Mutating a minibinder against an IS30 family transposase

Target, an IS30 family transposase from Bacillota: MRHKRLYGLSIAERPEVINRREEFGHREIDTVVGRKDSKAVLLTLDERSTRFRYIIKITGRSMSAVEEGIKALRKLYGKVFDSVFRSITSDNGSEFASLPQLLPGLPVYYAHPYSAYERGLNEKQNSLIRRFLPKGSSFDRVSADKILEIQNWINRLPRKSFAYASPEELFSAVLLDFAI

Starting binder, 69 residues: QLTPKEKLKAIIEKAINRLKENGIDEEKIEEFIEIAEKALEKVGENDPDAAFYATLELILEVLELILDQ

Modelled complex:
């Protein structure tokens, strides 16, 4: 475990601009698990510069379930995907092992267990989900409408570090600048 | 200030101008306008979530049209 090989590029190779959360398009990917006997998990992608969080329910904590989540995300963005996704950063979980093959041409960085990777940000964002879905909740019956409610609440929450702008406001502003 | 729906309307006007500036065919711009008007009709006057997702949809459409040049 402590010397487990990374499934791809090390986070140490990630450009400094990504570390500073100054450039749009860099995502952190994670899974949020429910009760032990729950099959479904939540796949999350956080855009680092805006903290905008995308949440989708997937069938399990496996490579194949993550693949289906990634395919849904690509379908949502279509041809624009490559214009608004610049990299993905992941922990070295086995469910994320195939990301480089699933996303050819997109840099995928993997964090060692003890790296200076921002685990605190993911934990804080995940704790916001827990306000709606406490520990011990089963995700199997959580509706898409409930997932959207949680996602909207997280993305509209004013953030002190952004002078109380919300992730949704910042995410919208960047995409508008790309388009118009 | 502006309601979420009024902001979306302003965004649509800017998007149309951007498409014209990029030399997009007028027929494709007319198709975009139809999509945008339908999206705007679905947004209630004070429904920021609906306005955000309508905005996202239209942004993606603009970017796709520009990429297809």
């Amino acid at each position: 475990m402590r010397h487990k090989r990374l499934y791809g590029l090390s986070i140490a190779e990630r450009p400094e601009v990504i570390n500073r959360r100054e450039e749009f398009g860099h995502r952190e990917i994670d899974t949020v698990v429910g009760r032990k006997d729950s099959k479904a998990v939540l796949l999350t992608l956080d855009e680092r510069s805006t903290r905008f969080r995308y949440i989708i329910k997937i069938t399990g904590r496996s490579m194949s379930a993550v693949e289906e989540g990634i395919k849904a995300l690509r379908k949502l963005y279509g041809k624009v995907f490559d214009s608004v996704f610049r990299s993905i950063t992941s922990d070295n979980g086995s469910e994320f092992a195939s990301l480089p093959q699933l996303l050819p041409g997109l840099p995928v960085y993997y964090a060692h267990p003890y790296s200076a990777y921002e685990r605190g940000l993911n934990e804080k964002q995940n704790s916001l989900i827990r306000r709606f879905l406490p520990k011990g909740s089963s995700f199997d019956r959580v509706s898409a409408d409930k997932i959207l409610e949680i996602q909207n609440w997280i993305n509209r929450l004013p953030r002190k570090s952004f002078a109380y702008a919300s992730p949704e406001e910042l995410f919208s502003a960047v995409l508008l600048d790309f388009a118009i | 200030q502006l309601t979420p729906k009024e902001k979306l309307k302003a965004i649509i006007e800017k998007a149309i101008n951007r498409l014209k500036e990029n030399g997009i065919d007028e027929e494709k711009i007319e198709e975009f306008i139809e999509i945008a008007e339908k999206a705007l009709e679905k947004v209630g006057e004070n429904d920021p979530d609906a306005a955000f997702y309508a905005t996202l949809e239209l942004i993606l459409e603009v970017l796709e049209l520009i990429l297809d040049q």

The site combines the target's Leu76 to Val84 stretch, helical residues including Asn152 and Arg156, and a largely hydrophobic end running from Leu175 to Ile180. The binder meets it with helices 1 and 3. Below, residues numbered above 69 are the target's, and the rest are the binder's unless stated otherwise.

All structures and outcomes here come from computed predictions of the interface, not from measurements. Each mutant is built on and compared with the baseline, the best design so far.

1. Q: Ile11, on helix 1, rests against the target's Leu176. What does Ile11Met do? A: The mutant is predicted to bind far better and becomes the baseline. Met11 only grazes Leu176, but Lys7 gains a salt bridge with Glu169, Lys14 moves from Ile180 to Leu176, and Arg18 hydrogen-bonds to the Leu176 backbone. A flexible, unbranched side chain may let helix 1 settle more favorably.

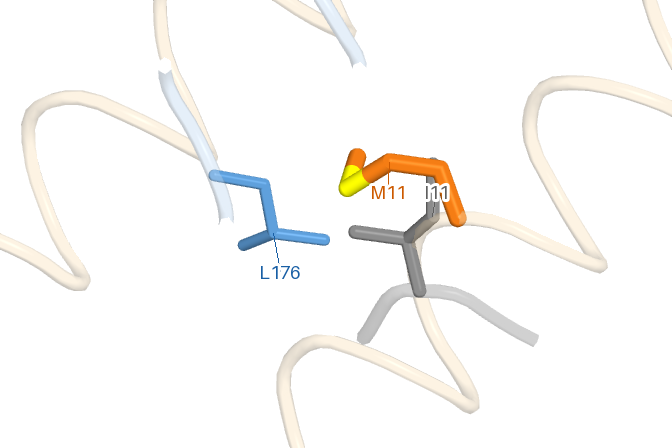
Ile11Met beside Leu176, with the old side chain gray, the new one orange and the target's residue blue. Only one of the repeated predictions is pictured each time, with dashes for its possible hydrogen bonds; a bond that most other predictions lack is treated as absent in the text.

2. Q: Leu63, on helix 3, lies against the target's Val80, Leu175 and Ile180. How does Leu63Ile fare? A: Predicted binding is greatly reduced, so leucine stays. Of those partners, isoleucine keeps only Val80. Branching next to the backbone probably gives it the wrong shape for this hydrophobic patch.

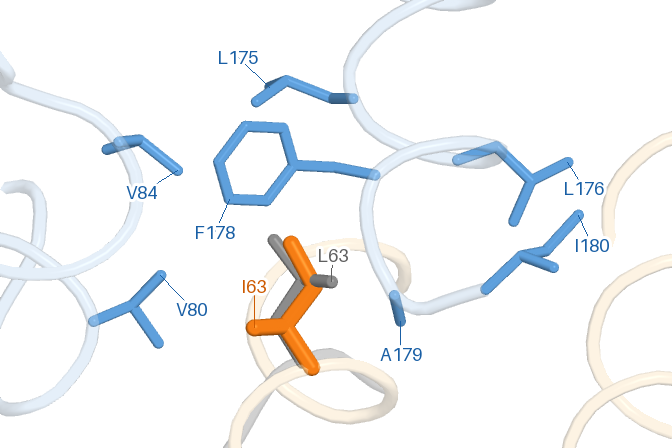
Leu63Ile among the target's Val80, Leu175 and Ile180.

3. Q: What if Leu63Met offers Val80, Leu175 and Ile180 an unbranched chain? A: This mutant is predicted to bind far worse and is dropped. Methionine keeps Val80 and Leu175 and trades Ile180 for Val84 and Ala179, while Arg18 loses its hydrogen bond to the Phe178 backbone. The longer chain may displace the target's terminal loop.

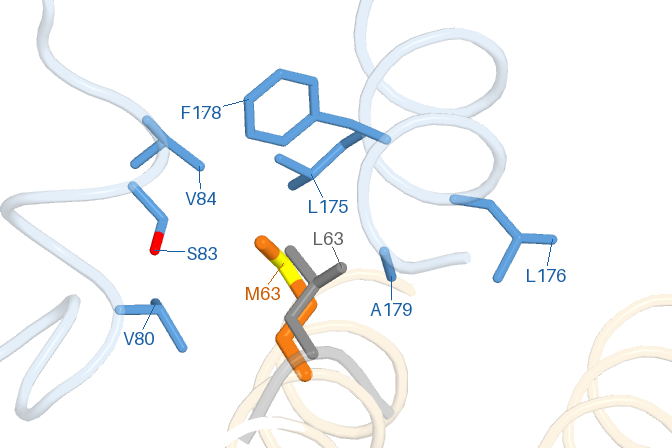
Leu63Met with the target's Val80, Val84, Leu175 and Ala179.

4. Q: On helix 1, Met11 lightly brushes Leu176. What follows from Met11Leu? A: Predicted binding is sharply reduced, and methionine remains. Leucine sits more firmly on Leu176, yet the Lys7 salt bridge and the bond from Arg18 to the Leu176 backbone disappear. With both branched residues faring poorly, the helix's placement seems to matter more than local contact.

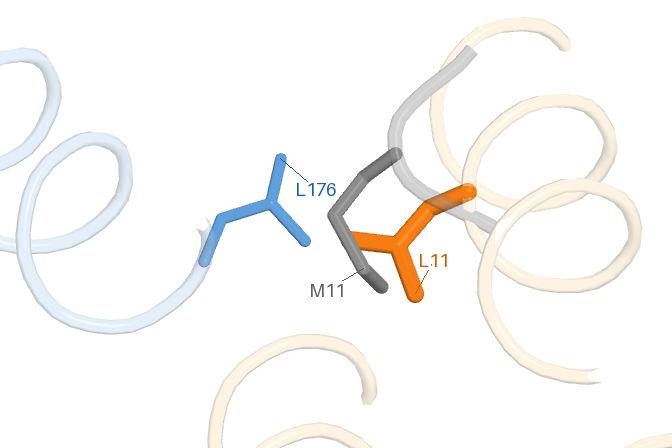
Met11Leu next to the target's Leu176.

5. Q: Leu63Tyr puts an aromatic ring where leucine meets Val80, Leu175 and Ile180. What is the result? A: The design is predicted to bind much worse, leaving the baseline in place. Tyrosine touches Val80, Ser83, Val84 and Leu175 and hydrogen-bonds to the Leu175 backbone, but loses Ile180. Despite the added contacts, the ring is probably too bulky here.

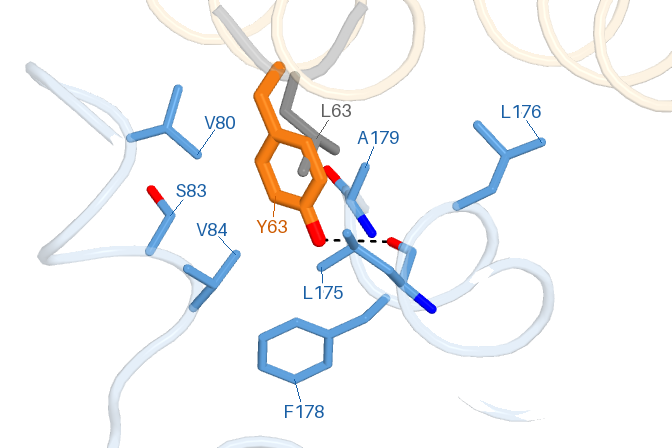
Leu63Tyr amid the target's Val80, Ser83, Val84 and Leu175.

6. Q: On helix 3, Pro48 touches Arg156 and Leu60 touches Tyr77. What do Pro48Ala and Leu60Ile do together? A: Predicted binding is improved, and both mutations enter the baseline. The Ala48 backbone hydrogen-bonds to Arg156, Ile60 keeps Tyr77, and Glu64 gains contact with Val80. Removing proline's ring may free the backbone for that bond, though neither mutation is tested alone.

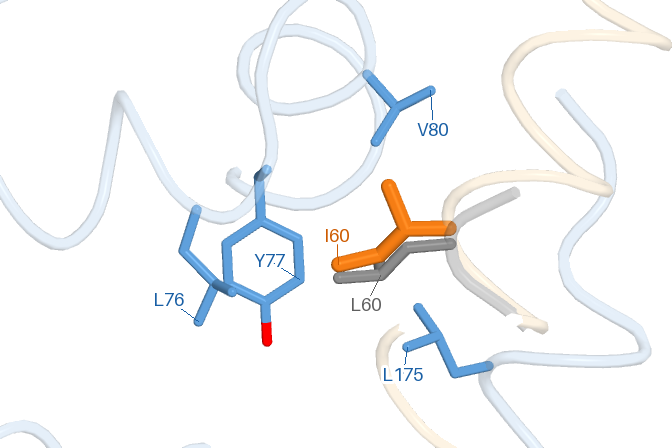
Leu60Ile near the target's Leu76, Tyr77 and Val80.

7. Q: Lys14, on helix 1, now just skims Leu176. Does Lys14Arg matter? A: Predicted binding is essentially unchanged, so lysine is kept. Arginine leans more fully on Leu176, but it carries the same charge and finds no polar partner, which may explain the tie.

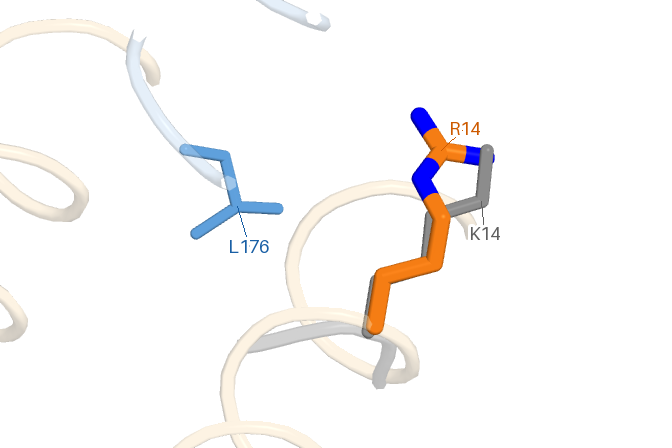
Lys14Arg alongside the target's Leu176.

8. Q: Glu41, on helix 2, has no lasting contact with the target. What comes of Glu41Asp? A: The mutant is predicted to bind about as well as the baseline and is not adopted. Aspartate also stays clear of the target, so shortening this acid presumably leaves the interface alone.

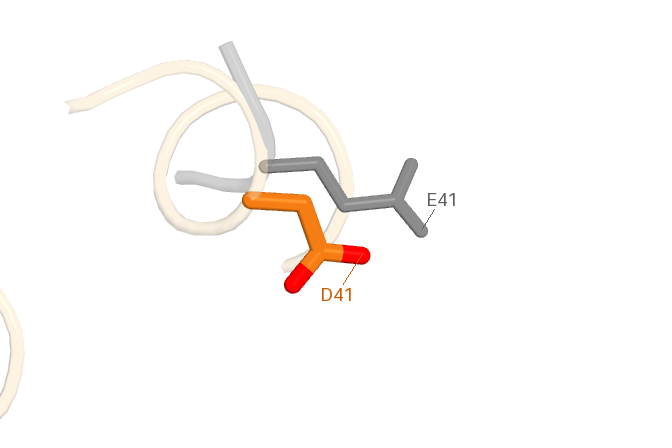
Glu41Asp, with no target residue near enough to draw.

9. Q: Ala15, on helix 1, scarcely reaches Leu176, while Leu63 contacts Val80, Leu175 and Ile180. How does Ala15Met with Leu63Ile perform? A: It is predicted to bind far worse, and neither mutation is kept. Met15 settles on Leu176, Ile63 exchanges Ile180 for Ala179, and Arg18 loses its bond to Phe178. Leu63Ile was very costly alone and could account for the drop.

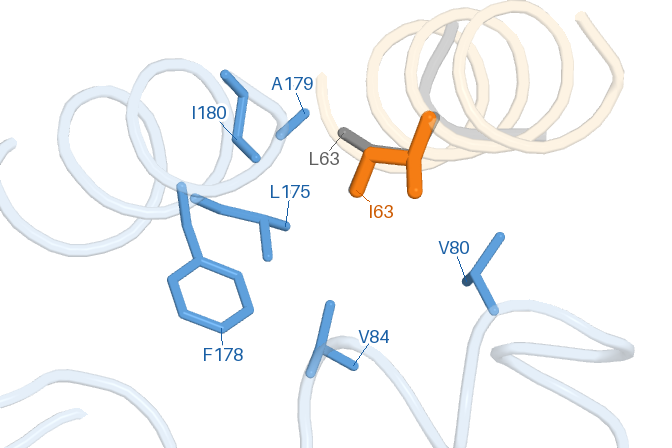
Leu63Ile facing the target's Val80, Leu175, Ala179 and Ile180.

10. Q: Leu67, near the end of helix 3, covers Lys79, Val80 and Ile180. What is the effect of Leu67Gln? A: Predicted binding is reduced, so Leu67 stays. Glutamine hydrogen-bonds to Ser83 and the Lys79 backbone and retains Ile180, but gives up Val80. The polar bonds apparently fail to repay the lost hydrophobic packing.

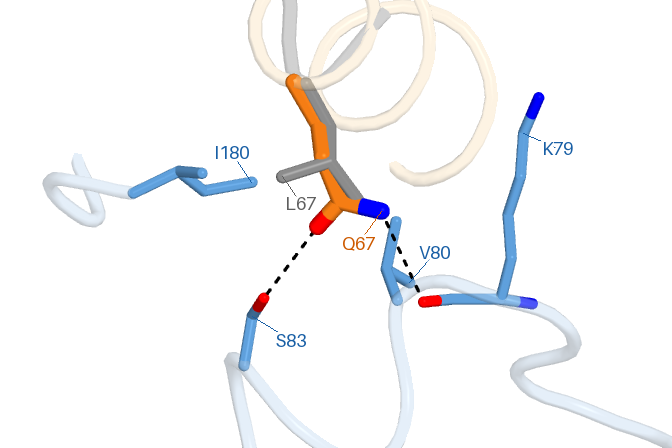
Leu67Gln with the target's Lys79, Val80, Ser83 and Ile180.

11. Q: On helix 3, Ile66 touches Ile180, as does Leu63, which also meets Val80 and Leu175. What happens with Leu63Ile plus Ile66Val? A: Predicted binding is heavily reduced, and the pair is discarded. Ile63 swaps Ile180 for Ala179, the shorter Val66 hardly reaches either, and Arg18 loses its bonds to the target's backbone. A looser hold on the terminal loop is a plausible cause, though valine's share is unknown.

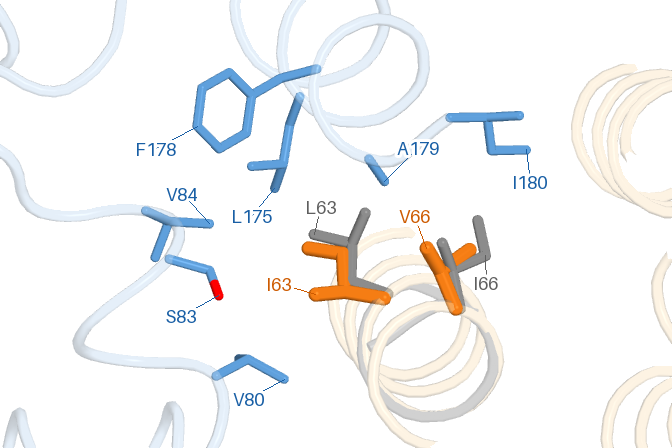
Leu63Ile and Ile66Val by the target's Val80, Leu175, Ala179 and Ile180.

12. Q: Arg18, on helix 1, lies along Leu176 and Asp177 and hydrogen-bonds to the Leu176 and Phe178 backbones. What if Arg18Lys accompanies Leu63Ile at the Val80, Leu175 and Ile180 patch? A: The combination is predicted to bind far worse, and the baseline stands. Lys18 lacks those hydrogen bonds but forms a salt bridge with Asp177, while positions 63 and 67 both lose Ile180. Given its earlier showing, Leu63Ile is the likelier cause.

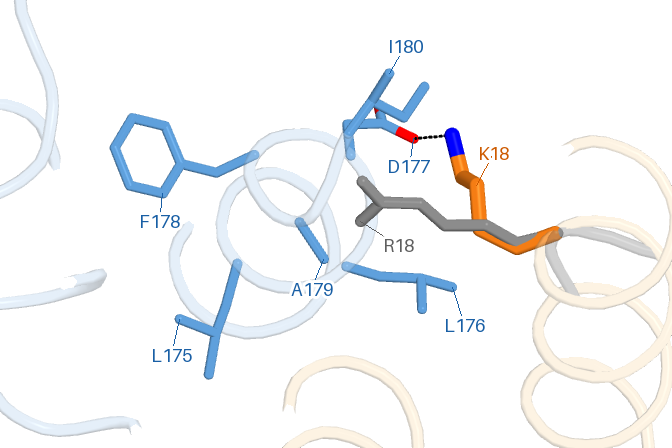
Arg18Lys near the target's Leu176, Asp177, Phe178 and Ile180.

13. Q: Ile29, on helix 2, makes no stable target contact, whereas Leu63 engages Val80, Leu175 and Ile180. How do Ile29Val and Leu63Ile fare together? A: Predicted binding is greatly reduced, so both are set aside. Val29 remains off the interface, and Ile63 touches only Val80 and Ala179. Isoleucine's poor fit at 63 again seems sufficient explanation.

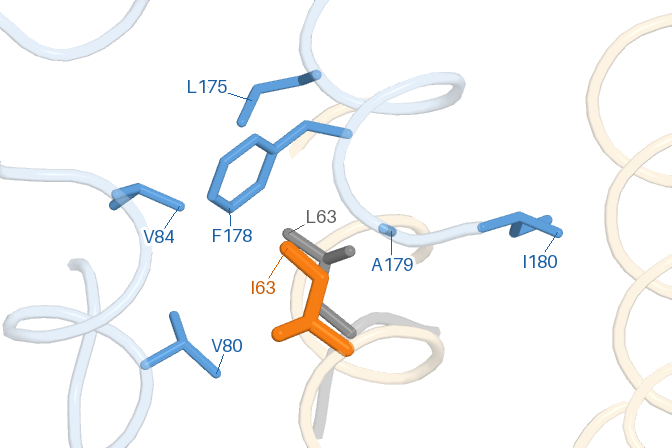
Leu63Ile beside the target's Val80, Leu175 and Ala179.

14. Q: What does Arg18Lys do alone, where arginine contacts Leu176, Asp177 and the Phe178 backbone? A: It leaves predicted binding about the same, and arginine is retained. Lysine loses Asp177 but preserves the hydrogen bonds to the Leu176 and Phe178 backbones. Either long, positive donor appears to serve, which further implicates Leu63Ile in mutant 12.

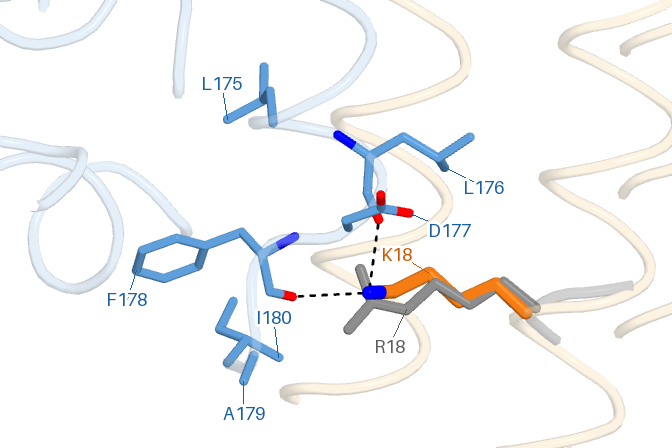
Arg18Lys with the target's Leu176, Asp177 and Phe178.

15. Q: Ala15 grazes Leu176, and Ile60 rests on Tyr77. What do Ala15Leu and Ile60Asp bring? A: The mutant is predicted to bind much worse and is rejected. It cannot be placed reliably on the target, so contacts offer no explanation. Burying a charge against Tyr77 could be costly, as could crowding at position 15.

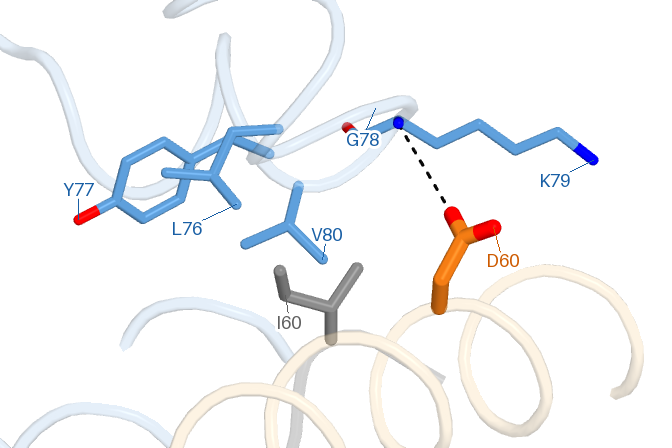
Ile60Asp and the target's Leu76, Tyr77 and Val80.

16. Q: Leu67 contacts Lys79, Val80 and Ile180, and neighboring Asp68 forms a salt bridge with Lys79. What results from Leu67Tyr with Asp68Glu? A: Predicted binding is strongly reduced, and neither is carried forward. The modelled arrangement is too uncertain to assign contacts. The larger side chains may crowd the Lys79 loop, but their effects cannot be separated.

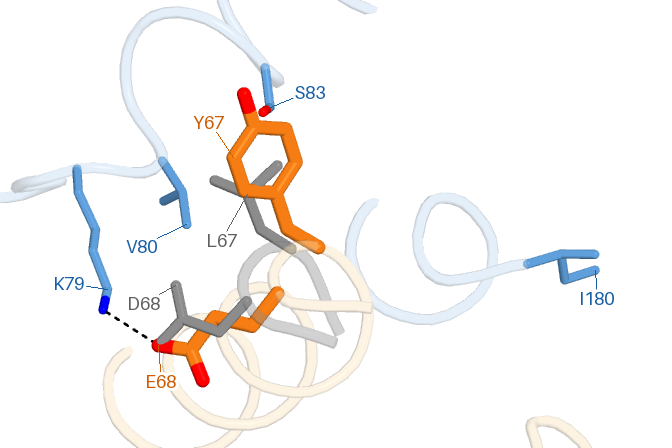
Leu67Tyr and Asp68Glu with the target's Lys79, Val80, Ser83 and Ile180.

The best design is mutant 6, which carries Ile11Met, Pro48Ala and Leu60Ile and is predicted to bind far better than the starting binder.

Final sequence: QLTPKEKLKAMIEKAINRLKENGIDEEKIEEFIEIAEKALEKVGENDADAAFYATLELIIEVLELILDQ

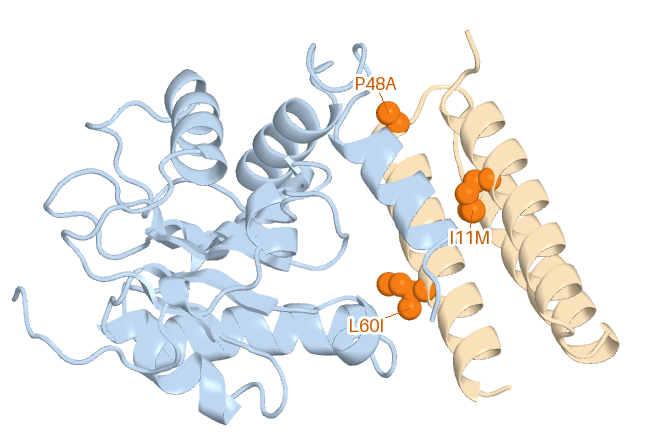
The whole final complex, with the target pale blue, the binder pale orange and the mutated side chains as orange spheres.

The predictions favor a closely fitted hydrophobic face on binder helix 3. Position 63 prefers leucine against the target's Val80, Leu175 and Ile180, and leucine also suits 67. Ala48 and Ile60 are favored as a pair. Around them, Ile59 meets Leu175 and Leu176, Ile66 meets Ile180, and the binder's Phe52 lies on the target's Phe52. Polar links join Asp49 to Arg156, Tyr53 to Asn152 and Asp68 to Lys79, although none of these surrounding positions is varied alone.

On helix 1, the predictions favor flexible methionine at 11, accompanied by a salt bridge from Lys7 to Glu169, and arginine or lysine at 18 to bond with the target's backbone. They disfavor isoleucine or leucine at 11, glutamine at 67, and isoleucine, methionine or tyrosine at 63, as well as Ala15Leu with Ile60Asp and Leu67Tyr with Asp68Glu. Around the target's Val80, a nonpolar side chain of fitting shape appears to be worth more than extra hydrogen bonds.